Client: The target is a PhiE125 gp8 family phage protein from Actinomycetes: MSIVTLAEAKKQLRIDVSDTSDDDELQEYVDAITGVVEDYKKEIIEARQISQDLDLCGRRRFRLWRVPVISLVSIATFDGSTTWDVANMRTDPETGLVRVLSGPPVSGAVEVVYQAGYTTVPNRYKRGALVILQHNWETQRGKGGPVRGGVIGPEEVHPRFFYSIPRKALEWLGAPRPVVG

The starting nanobody is: EVQLVESGGGVVQPGRSLRLSCAASGFAIRDSLMHWVRQAPGKGLEWIGNIDSRGIREYNPSLKSLVTISRDDSTNTLYLQMNSLRAEDTAIYYCAKSRGGGYVGYSFLLFDYWGKGTLVTVSS

Predicted complex (target, then binder):
Amino acid sequence: MSIVTLAEAKKQLRIDVSDTSDDDELQEYVDAITGVVEDYKKEIIEARQISQDLDLCGRRRFRLWRVPVISLVSIATFDGSTTWDVANMRTDPETGLVRVLSGPPVSGAVEVVYQAGYTTVPNRYKRGALVILQHNWETQRGKGGPVRGGVIGPEEVHPRFFYSIPRKALEWLGAPRPVVG
Amino acid sequence: EVQLVESGGGVVQPGRSLRLSCAASGFAIRDSLMHWVRQAPGKGLEWIGNIDSRGIREYNPSLKSLVTISRDDSTNTLYLQMNSLRAEDTAIYYCAKSRGGGYVGYSFLLFDYWGKGTLVTVSS
């Protein structure tokens, strides 16, 4: 899955949609680009479910680290013996702060399952992603692929993707979220 | 030098559980985004899931109920717990390190280092 489509990548590169000669290789860049953007921004962009382990001692406030938060799905102890009703809680999407508004506080070793990302991906992130994709396609593709390697696991040398983020993309993406210690 | 060494593979009967280990050296797994990946005979790579520096885990949706990823920072070891094993779970299992701490999903282009793999055979 990706925040951009193969067709959008082709449009960015001025490749005719009907020209499928490089589709397999281009799809690899399309598949990688979400991770590149999310790693830079320090946020989840393609909406998905996250599991976060917490060990809490009777808390009515706690923080989810993958933002923006769309919704809480469940909170339960790992053995399933205790569950909390997420309807009794409120989450700040941008900070990930969860408040228990009613019912018991959260205690124990729990798994918090939540949806994070954007229901609709902001166009600026798609634009920034396409700029990055184009830059790396044009600078790395013709040099035997995106390879700079450490130890390689599968049967043969597996290409290691080495990417850069051009200044133009940074204008679309904006600054990354601060790393929280 | 970064090294990843998987262990714990072998022959196991369907329905059983198995825990794989990945011993890491040359870096701290507690500071890293670590993944499990498998490759069934004659098939492509299939991403299983990951765990980041804060213990946040993501899983391939088709495998979420069958696997659990964990780590032990004191021994610098990553684990994959697999339950209710089936014949289709026969594969070489790899651990991998990606750069950065963000979402990588199943994009293997972003994985910097791989182990050599450990074979799991599920046979009746």
């Amino acid at each position: 899955m990706s925040i951009v489509t193969l067709a959008e990548a082709k449009k960015q590169l001025r490749i005719d949609v009907s020209d499928t000669s490089d589709d397999d290789e281009l799809q690899e860049y399309v598949d990688a680009i979400t991770g590149v953007v999310e790693d830079y921004k320090k946020e989840i962009i393609e909406a998905r479910q996250i599991s976060q382990d917490l060990d809490l001692c009777g808390r009515r406030r706690f923080r989810l680290w993958r933002v923006p938060v769309i919704s809480l799905v469940s909170i339960a102890t790992f053995d399933g013996s205790t569950t909390w009703d997420v309807a009794n809680m409120r989450t700040d999407p941008e900070t990930g702060l969860v408040r228990v508004l009613s019912g018991p506080p959260v205690s124990g070793a729990v798994e918090v399952v939540y949806q994070a990302g954007y229901t609709t991906v902001p166009n600026r992130y798609k634009r920034g992603a396409l700029v990055i994709l184009q830059h790396n396609w044009e600078t790395q593709r013709g040099k035997g692929g995106p390879v700079r390697g450490g130890v390689i696991g599968p049967e043969e040398v597996h290409p290691r993707f080495f990417y850069s983020i051009p200044r133009k993309a940074l204008e679309w993406l904006g600054a990354p979220r601060p790393v929280v210690g | 030098e970064v090294q990843l060494v998987e262990s714990g593979g072998g022959v196991v009967q369907p329905g059983r559980s198995l825990r794989l280990s990945c011993a890491a050296s040359g870096f701290a797994i507690r500071d890293s985004l670590m993944h499990w990946v498998r490759q069934a005979p004659g098939k492509g790579l299939e991403w299983i899931g990951n765990i980041d520096s804060r213990g946040i885990r993501e899983y391939n949706p088709s495998l979420k109920s069958l696997v659990t990823i964990s780590r032990d920072d004191s021994t610098n070891t990553l684990y994959l717990q697999m339950n209710s094993l089936r014949a289709e779970d026969t594969a070489i299992y790899y651990c991998a390190k990606s750069r950065g701490g963000g979402y990588v999903g199943y994009s293997f282009l972003l994985f910097d280092y791989w182990g050599k793999g450990t074979l799991v055979t599920v046979s009746s």

Consultant: All structures and changes in binding discussed here are computed, not measured.

Client: The first trial is S107M. Binder Ser107 rests against target Ala32. What happens?

Consultant: The modelled interaction gets much weaker. Methionine reaches target Asp31 and Thr34 as well as Ala32, but is probably too bulky to sit comfortably against this helix.

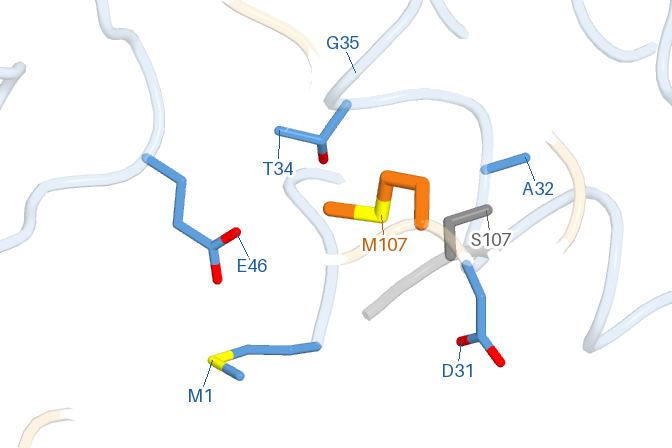
S107M near target Asp31, Ala32 and Thr34, with the old side chain gray, the new one orange and target residues blue. In every panel, a dashed line is a polar contact in that particular model; the discussion ignores those that don't recur across predictions.

Client: What about R57Q? Binder Arg57 pairs backbones with target Ser51 and forms salt bridges with Asp53 and Glu111.

Consultant: It is far inferior by the score, and the binder cannot be placed reliably. Neutral glutamine presumably cannot replace a positive charge between those acidic strand residues.

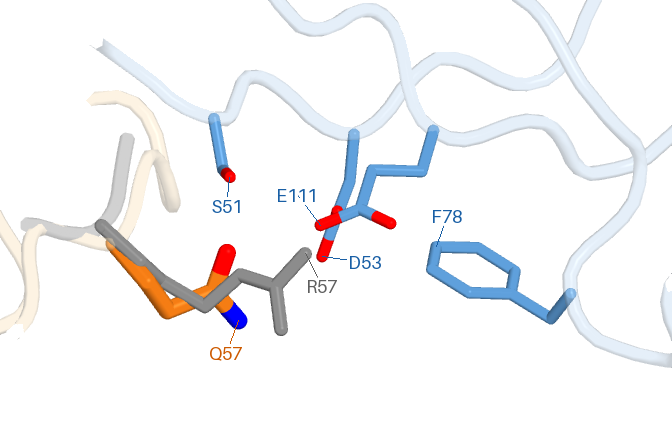
R57Q laid onto the baseline pose, near target Ser51, Asp53 and Glu111.

Client: In E58D, the original glutamate lies against target Arg48 and Ile50, salt-bridging the arginine. How does aspartate do?

Consultant: The predicted effect is negative. Aspartate keeps the bridge and the Ile50 contact, so charge alone seems insufficient. Elsewhere, binder Arg99 loses target Tyr163, and binder Leu110 loses target Phe161.

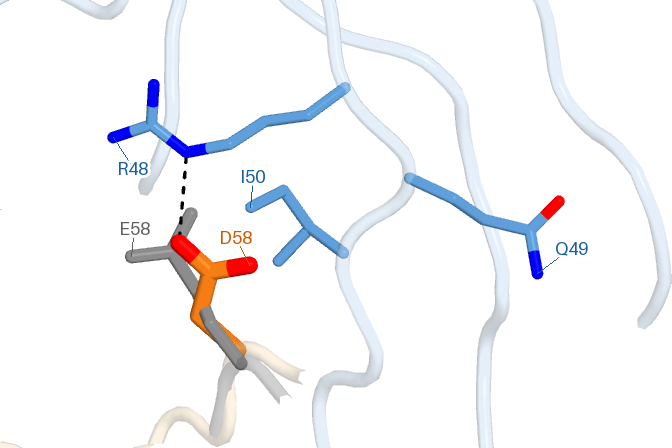
E58D beside target Arg48, Gln49 and Ile50.

Client: G102S comes with L110G. Binder Gly102 has no steady partner, while Leu110 touches target Gly35, Val36 and Phe161.

Consultant: The pair is predicted to be very harmful, leaving no dependable pose. Stripping leucine from that hydrophobic patch is the likely cause, though this trial doesn't separate the edits.

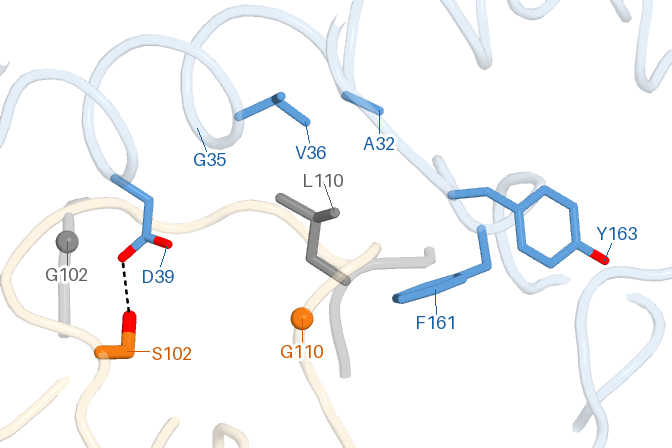
L110G and G102S, with target Gly35, Val36, Asp39 and Phe161.

Client: And R57S, at the arginine that bridges target Asp53 and Glu111?

Consultant: The modelled interaction becomes far weaker, and the binder's placement is uncertain. Two neutral replacements of different sizes now suggest that arginine's charge and reach matter.

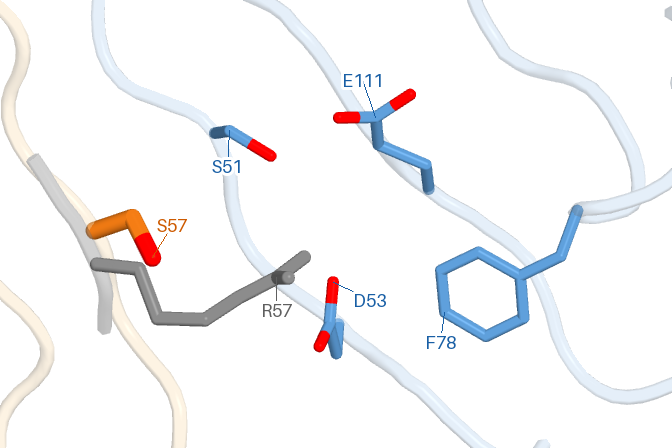
R57S with target Ser51, Asp53 and Glu111.

Client: G102H changes the binder glycine that lacks a steady contact. What follows?

Consultant: It is predicted to be harmless but no improvement, so the baseline stays. Histidine forms a backbone hydrogen bond to target Arg66, which apparently adds little.

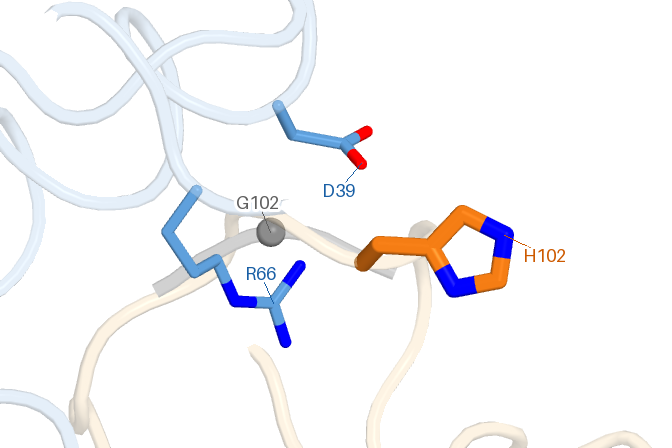
G102H near target Asp39 and Arg66.

Client: Next are Y106R and S107T. Binder Tyr106 hydrogen-bonds to the backbone of target Met1, and binder Ser107 touches target Ala32.

Consultant: The predicted effect is about neutral, and neither is kept. Arginine only grazes Met1, while threonine holds the Ala32 contact. Both may be tolerated, or their effects may cancel.

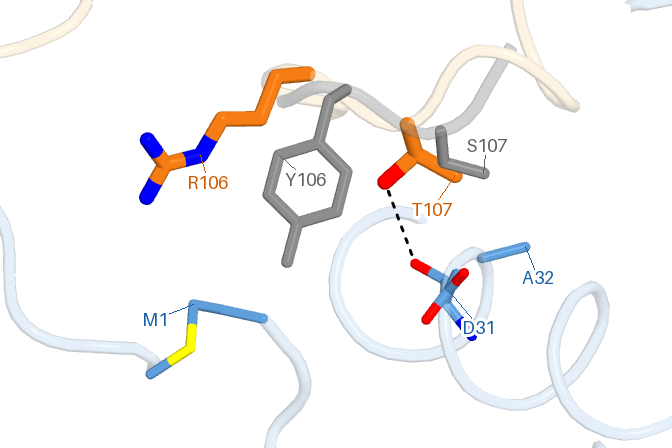
S107T and Y106R, with target Met1, Asp31 and Ala32.

Client: How does Y103F fare? Binder Tyr103 leans on target Glu38.

Consultant: It is inferior by the score. Phenylalanine touches target Glu38, Lys42, Glu43, Ile44 and Arg66, while binder Trp114 loses target Gly153. The contacts don't clearly explain the result, though such charged surroundings may prefer tyrosine's hydroxyl.

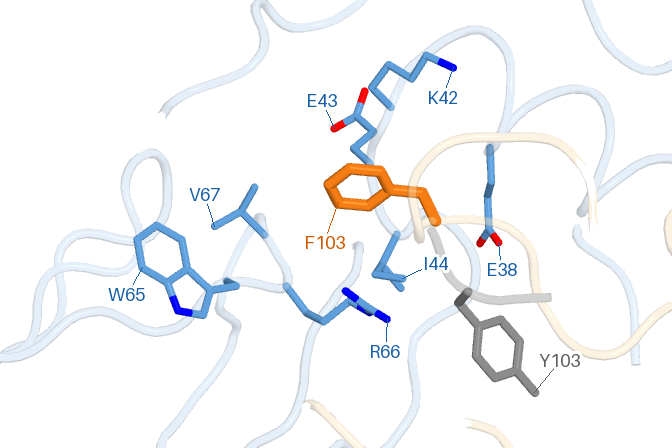
Y103F, with the old binder laid onto the new pose, near target Glu38, Lys42, Ile44 and Arg66.

Client: D112E alters the binder aspartate that salt-bridges target Arg160. Does that matter?

Consultant: The modelled interaction hardly changes, and the baseline stands. Glutamate finds no lasting partner, and binder Leu110 loses target Gly35 and Val36, while binder Tyr103 gains target Asp39. The bridge seems dispensable.

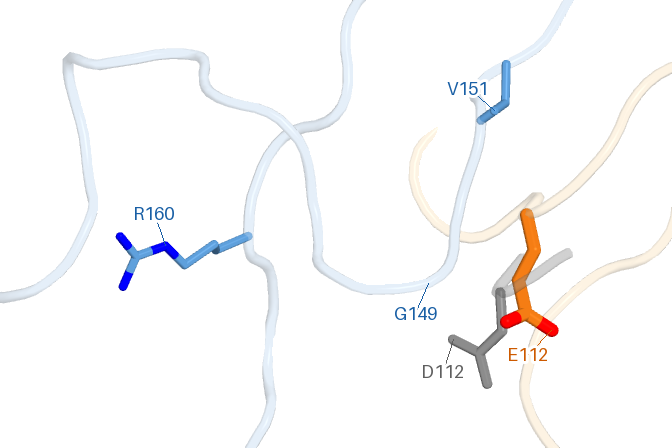
D112E with target Gly149, Val151 and Arg160.

Client: Take E58L with R99F. Binder Glu58 contacts target Arg48 and Ile50. Binder Arg99 touches target Tyr163 and hydrogen-bonds to the backbone of target Phe161.

Consultant: The predicted effect is strongly negative. Leucine touches Arg48 without a salt bridge, and phenylalanine merely brushes target Arg148 and Phe161. The lost hydrogen bond may matter, but either edit could be responsible.

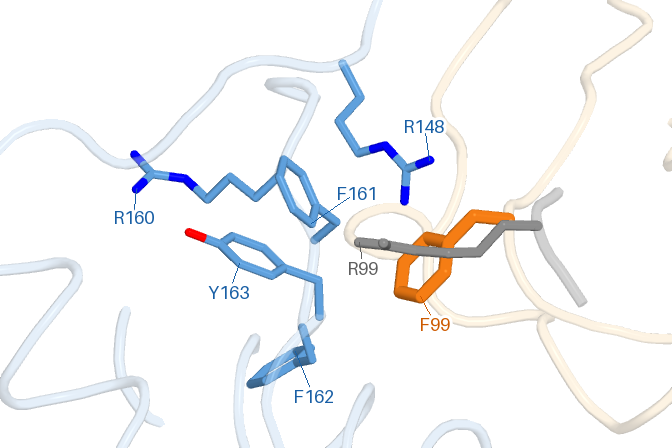
R99F near target Arg148, Phe161 and Tyr163.

Client: What of I56H with R99M? Binder Ile56 nestles against target Gln52, Trp65 and Arg66, and binder Arg99 has that bond to target Phe161.

Consultant: This variant is far inferior by the score, with no trustworthy pose. Histidine may fit poorly against Trp65, and methionine's side chain cannot donate a hydrogen bond. Their separate costs are unknown.

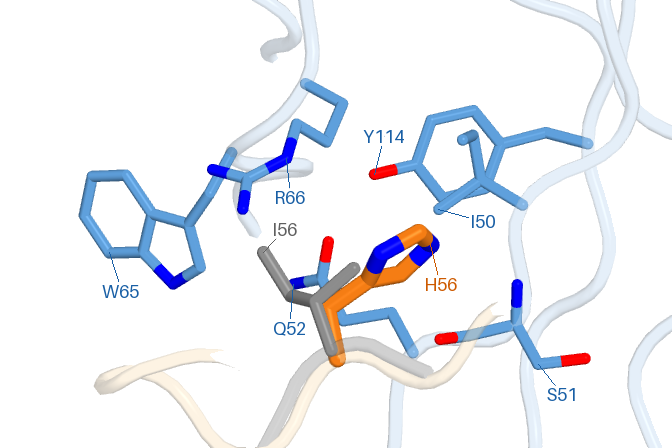
I56H laid onto the baseline pose, near target Gln52, Trp65 and Arg66.

Client: S107A returns to the serine against target Ala32. What is the result?

Consultant: It is predicted to be helpful and becomes the baseline. Alanine keeps that contact, binder Tyr103 gains target Ile44, and binder Arg99 loses target Tyr163. A small nonpolar group probably suits this close approach, where threonine seems tolerated and methionine too large.

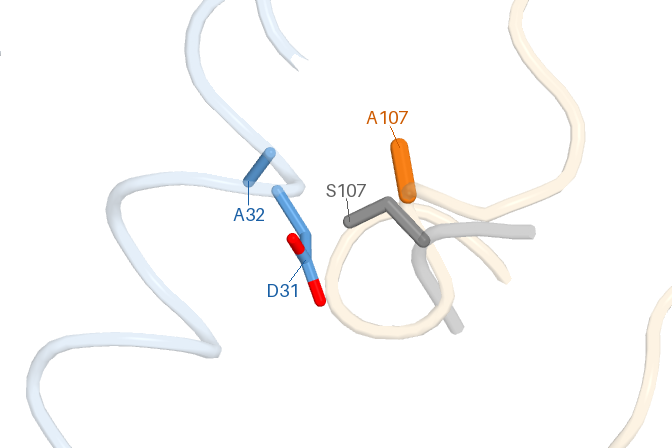
S107A beside target Asp31 and Ala32.

Client: On that baseline, E58S replaces the glutamate that bridges target Arg48 and touches Ile50.

Consultant: The modelled interaction gets stronger, so the edit is carried forward. Serine still touches Arg48, binder Tyr59 now pairs backbones with target Gln49, and binder Trp114 reaches target His158. A small neutral residue may let the strands meet in a way that aspartate doesn't.

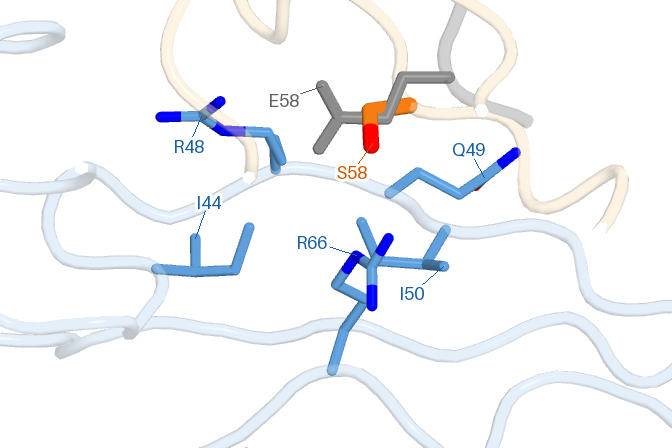
E58S with target Arg48, Gln49 and Ile50.

Client: And D52R? Binder Asp52 forms a salt bridge with target Arg66.

Consultant: That is predicted to be very harmful, and no reliable placement emerges. Reversing the charge probably turns attraction to Arg66 into repulsion, while adding bulk.

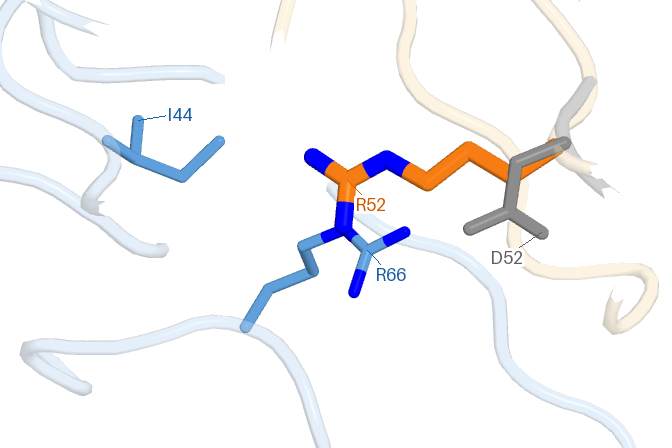
D52R laid onto the baseline pose, near target Ile44 and Arg66.

Client: V104Y comes with L109A. Binder Val104 touches target Ile44 and Arg66 and makes a backbone hydrogen bond to Asp39. Binder Leu109 lies against target Ala32, Pro146 and Phe161.

Consultant: The predicted effect is negative, and the pose shifts. Tyrosine spreads across target Glu38, Asp39, Lys42 through Ile44, and Arg66, adding hydrogen bonds, but alanine only skims target Pro159. Lost leucine packing may outweigh those gains, or the tyrosine may itself displace the binder.

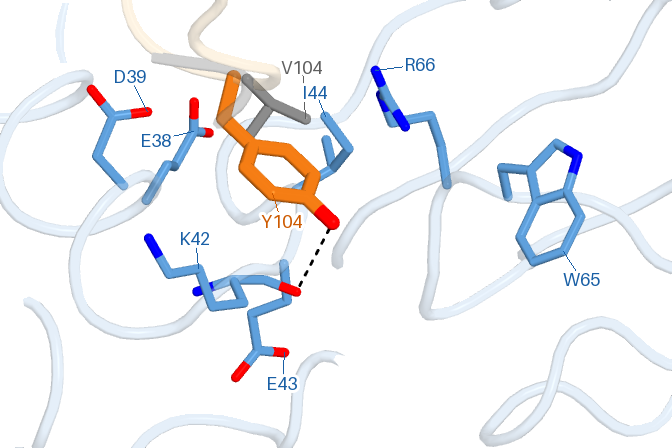
V104Y among target Glu38, Asp39, Lys42, Ile44 and Arg66.

Client: How about G102S with Y106R? In this baseline, binder Gly102 scarcely reaches target Asp39, while binder Tyr106 touches target Met1 and hydrogen-bonds to Glu46.

Consultant: The pair is far superior by the score and becomes the baseline. Serine hydrogen-bonds to target Arg66, and arginine forms salt bridges with target Asp31 and Glu46. Binder Leu109 and Leu110 also gain helix contacts. Matching the acidic patch plausibly helps, but neither edit is isolated. Arginine formed no such bridges alongside S107T, so context seems important.

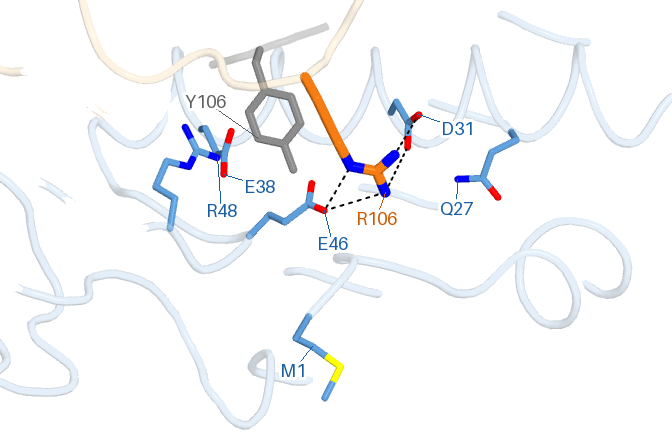
Y106R with target Met1, Asp31 and Glu46.

Client: S102D changes that new serine, with its hydrogen bond to target Arg66. What does it do?

Consultant: The modelled interaction stays about the same, so serine remains. Aspartate makes a salt bridge with Arg66, perhaps offset by the cost of shedding water from its charge.

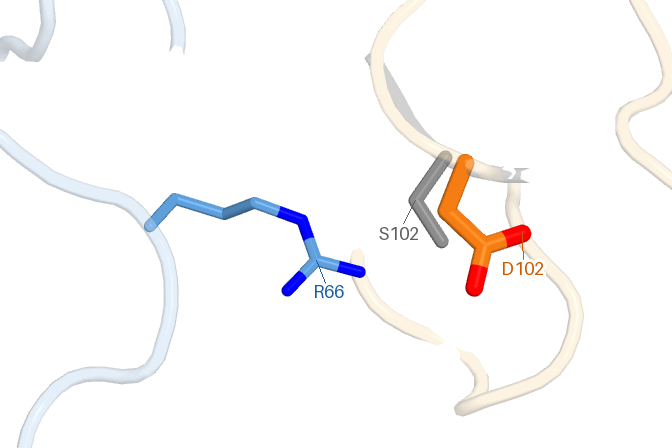
S102D beside target Arg66.

Client: Which design is best overall?

Consultant: The one carrying E58S, G102S, Y106R and S107A. It is far superior to the start by the score, and its interface is predicted with confidence.

Its sequence is: EVQLVESGGGVVQPGRSLRLSCAASGFAIRDSLMHWVRQAPGKGLEWIGNIDSRGIRSYNPSLKSLVTISRDDSTNTLYLQMNSLRAEDTAIYYCAKSRGGSYVGRAFLLFDYWGKGTLVTVSS

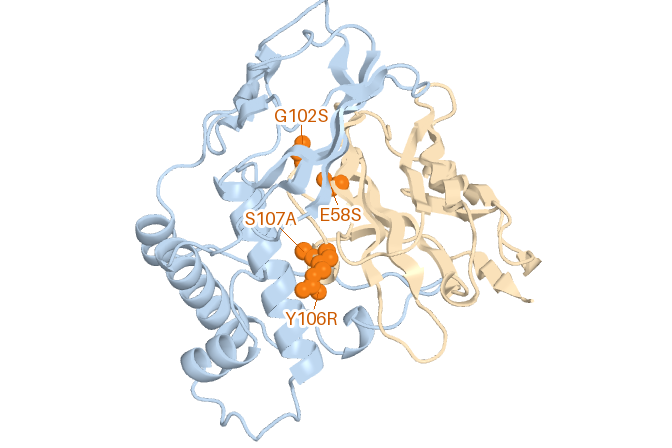
The whole final complex, with the target pale blue, the binder pale orange and side chains that differ from the start as orange spheres.

Client: So what does this target want from a binder?

Consultant: With positions counted sequentially rather than by an antibody scheme, the predictions favor a CDR2 with acidic Asp52 facing target Arg66, and long, positive Arg57 reaching target Asp53 and Glu111. Hydrophobic binder Ile56 sits against target Trp65, and small, neutral Ser58 accompanies extra backbone pairing with the target's strand.

In CDR3, they favor small Ala107 against target Ala32, tyrosine over phenylalanine at 103, and polar Ser102 together with positive Arg106. Binder Leu109 and Leu110 cover the target's helix and its Phe161, whose backbone accepts a hydrogen bond from binder Arg99. Support for those three binder residues, and for Ile56, comes only from paired edits. Positions 102 and 112 tolerate some change.

The predictions argue against bulk at 107, neutral residues at 57, a positive charge at 52 and, less certainly, trimming either leucine. An added contact or salt bridge does not by itself promise stronger predicted binding.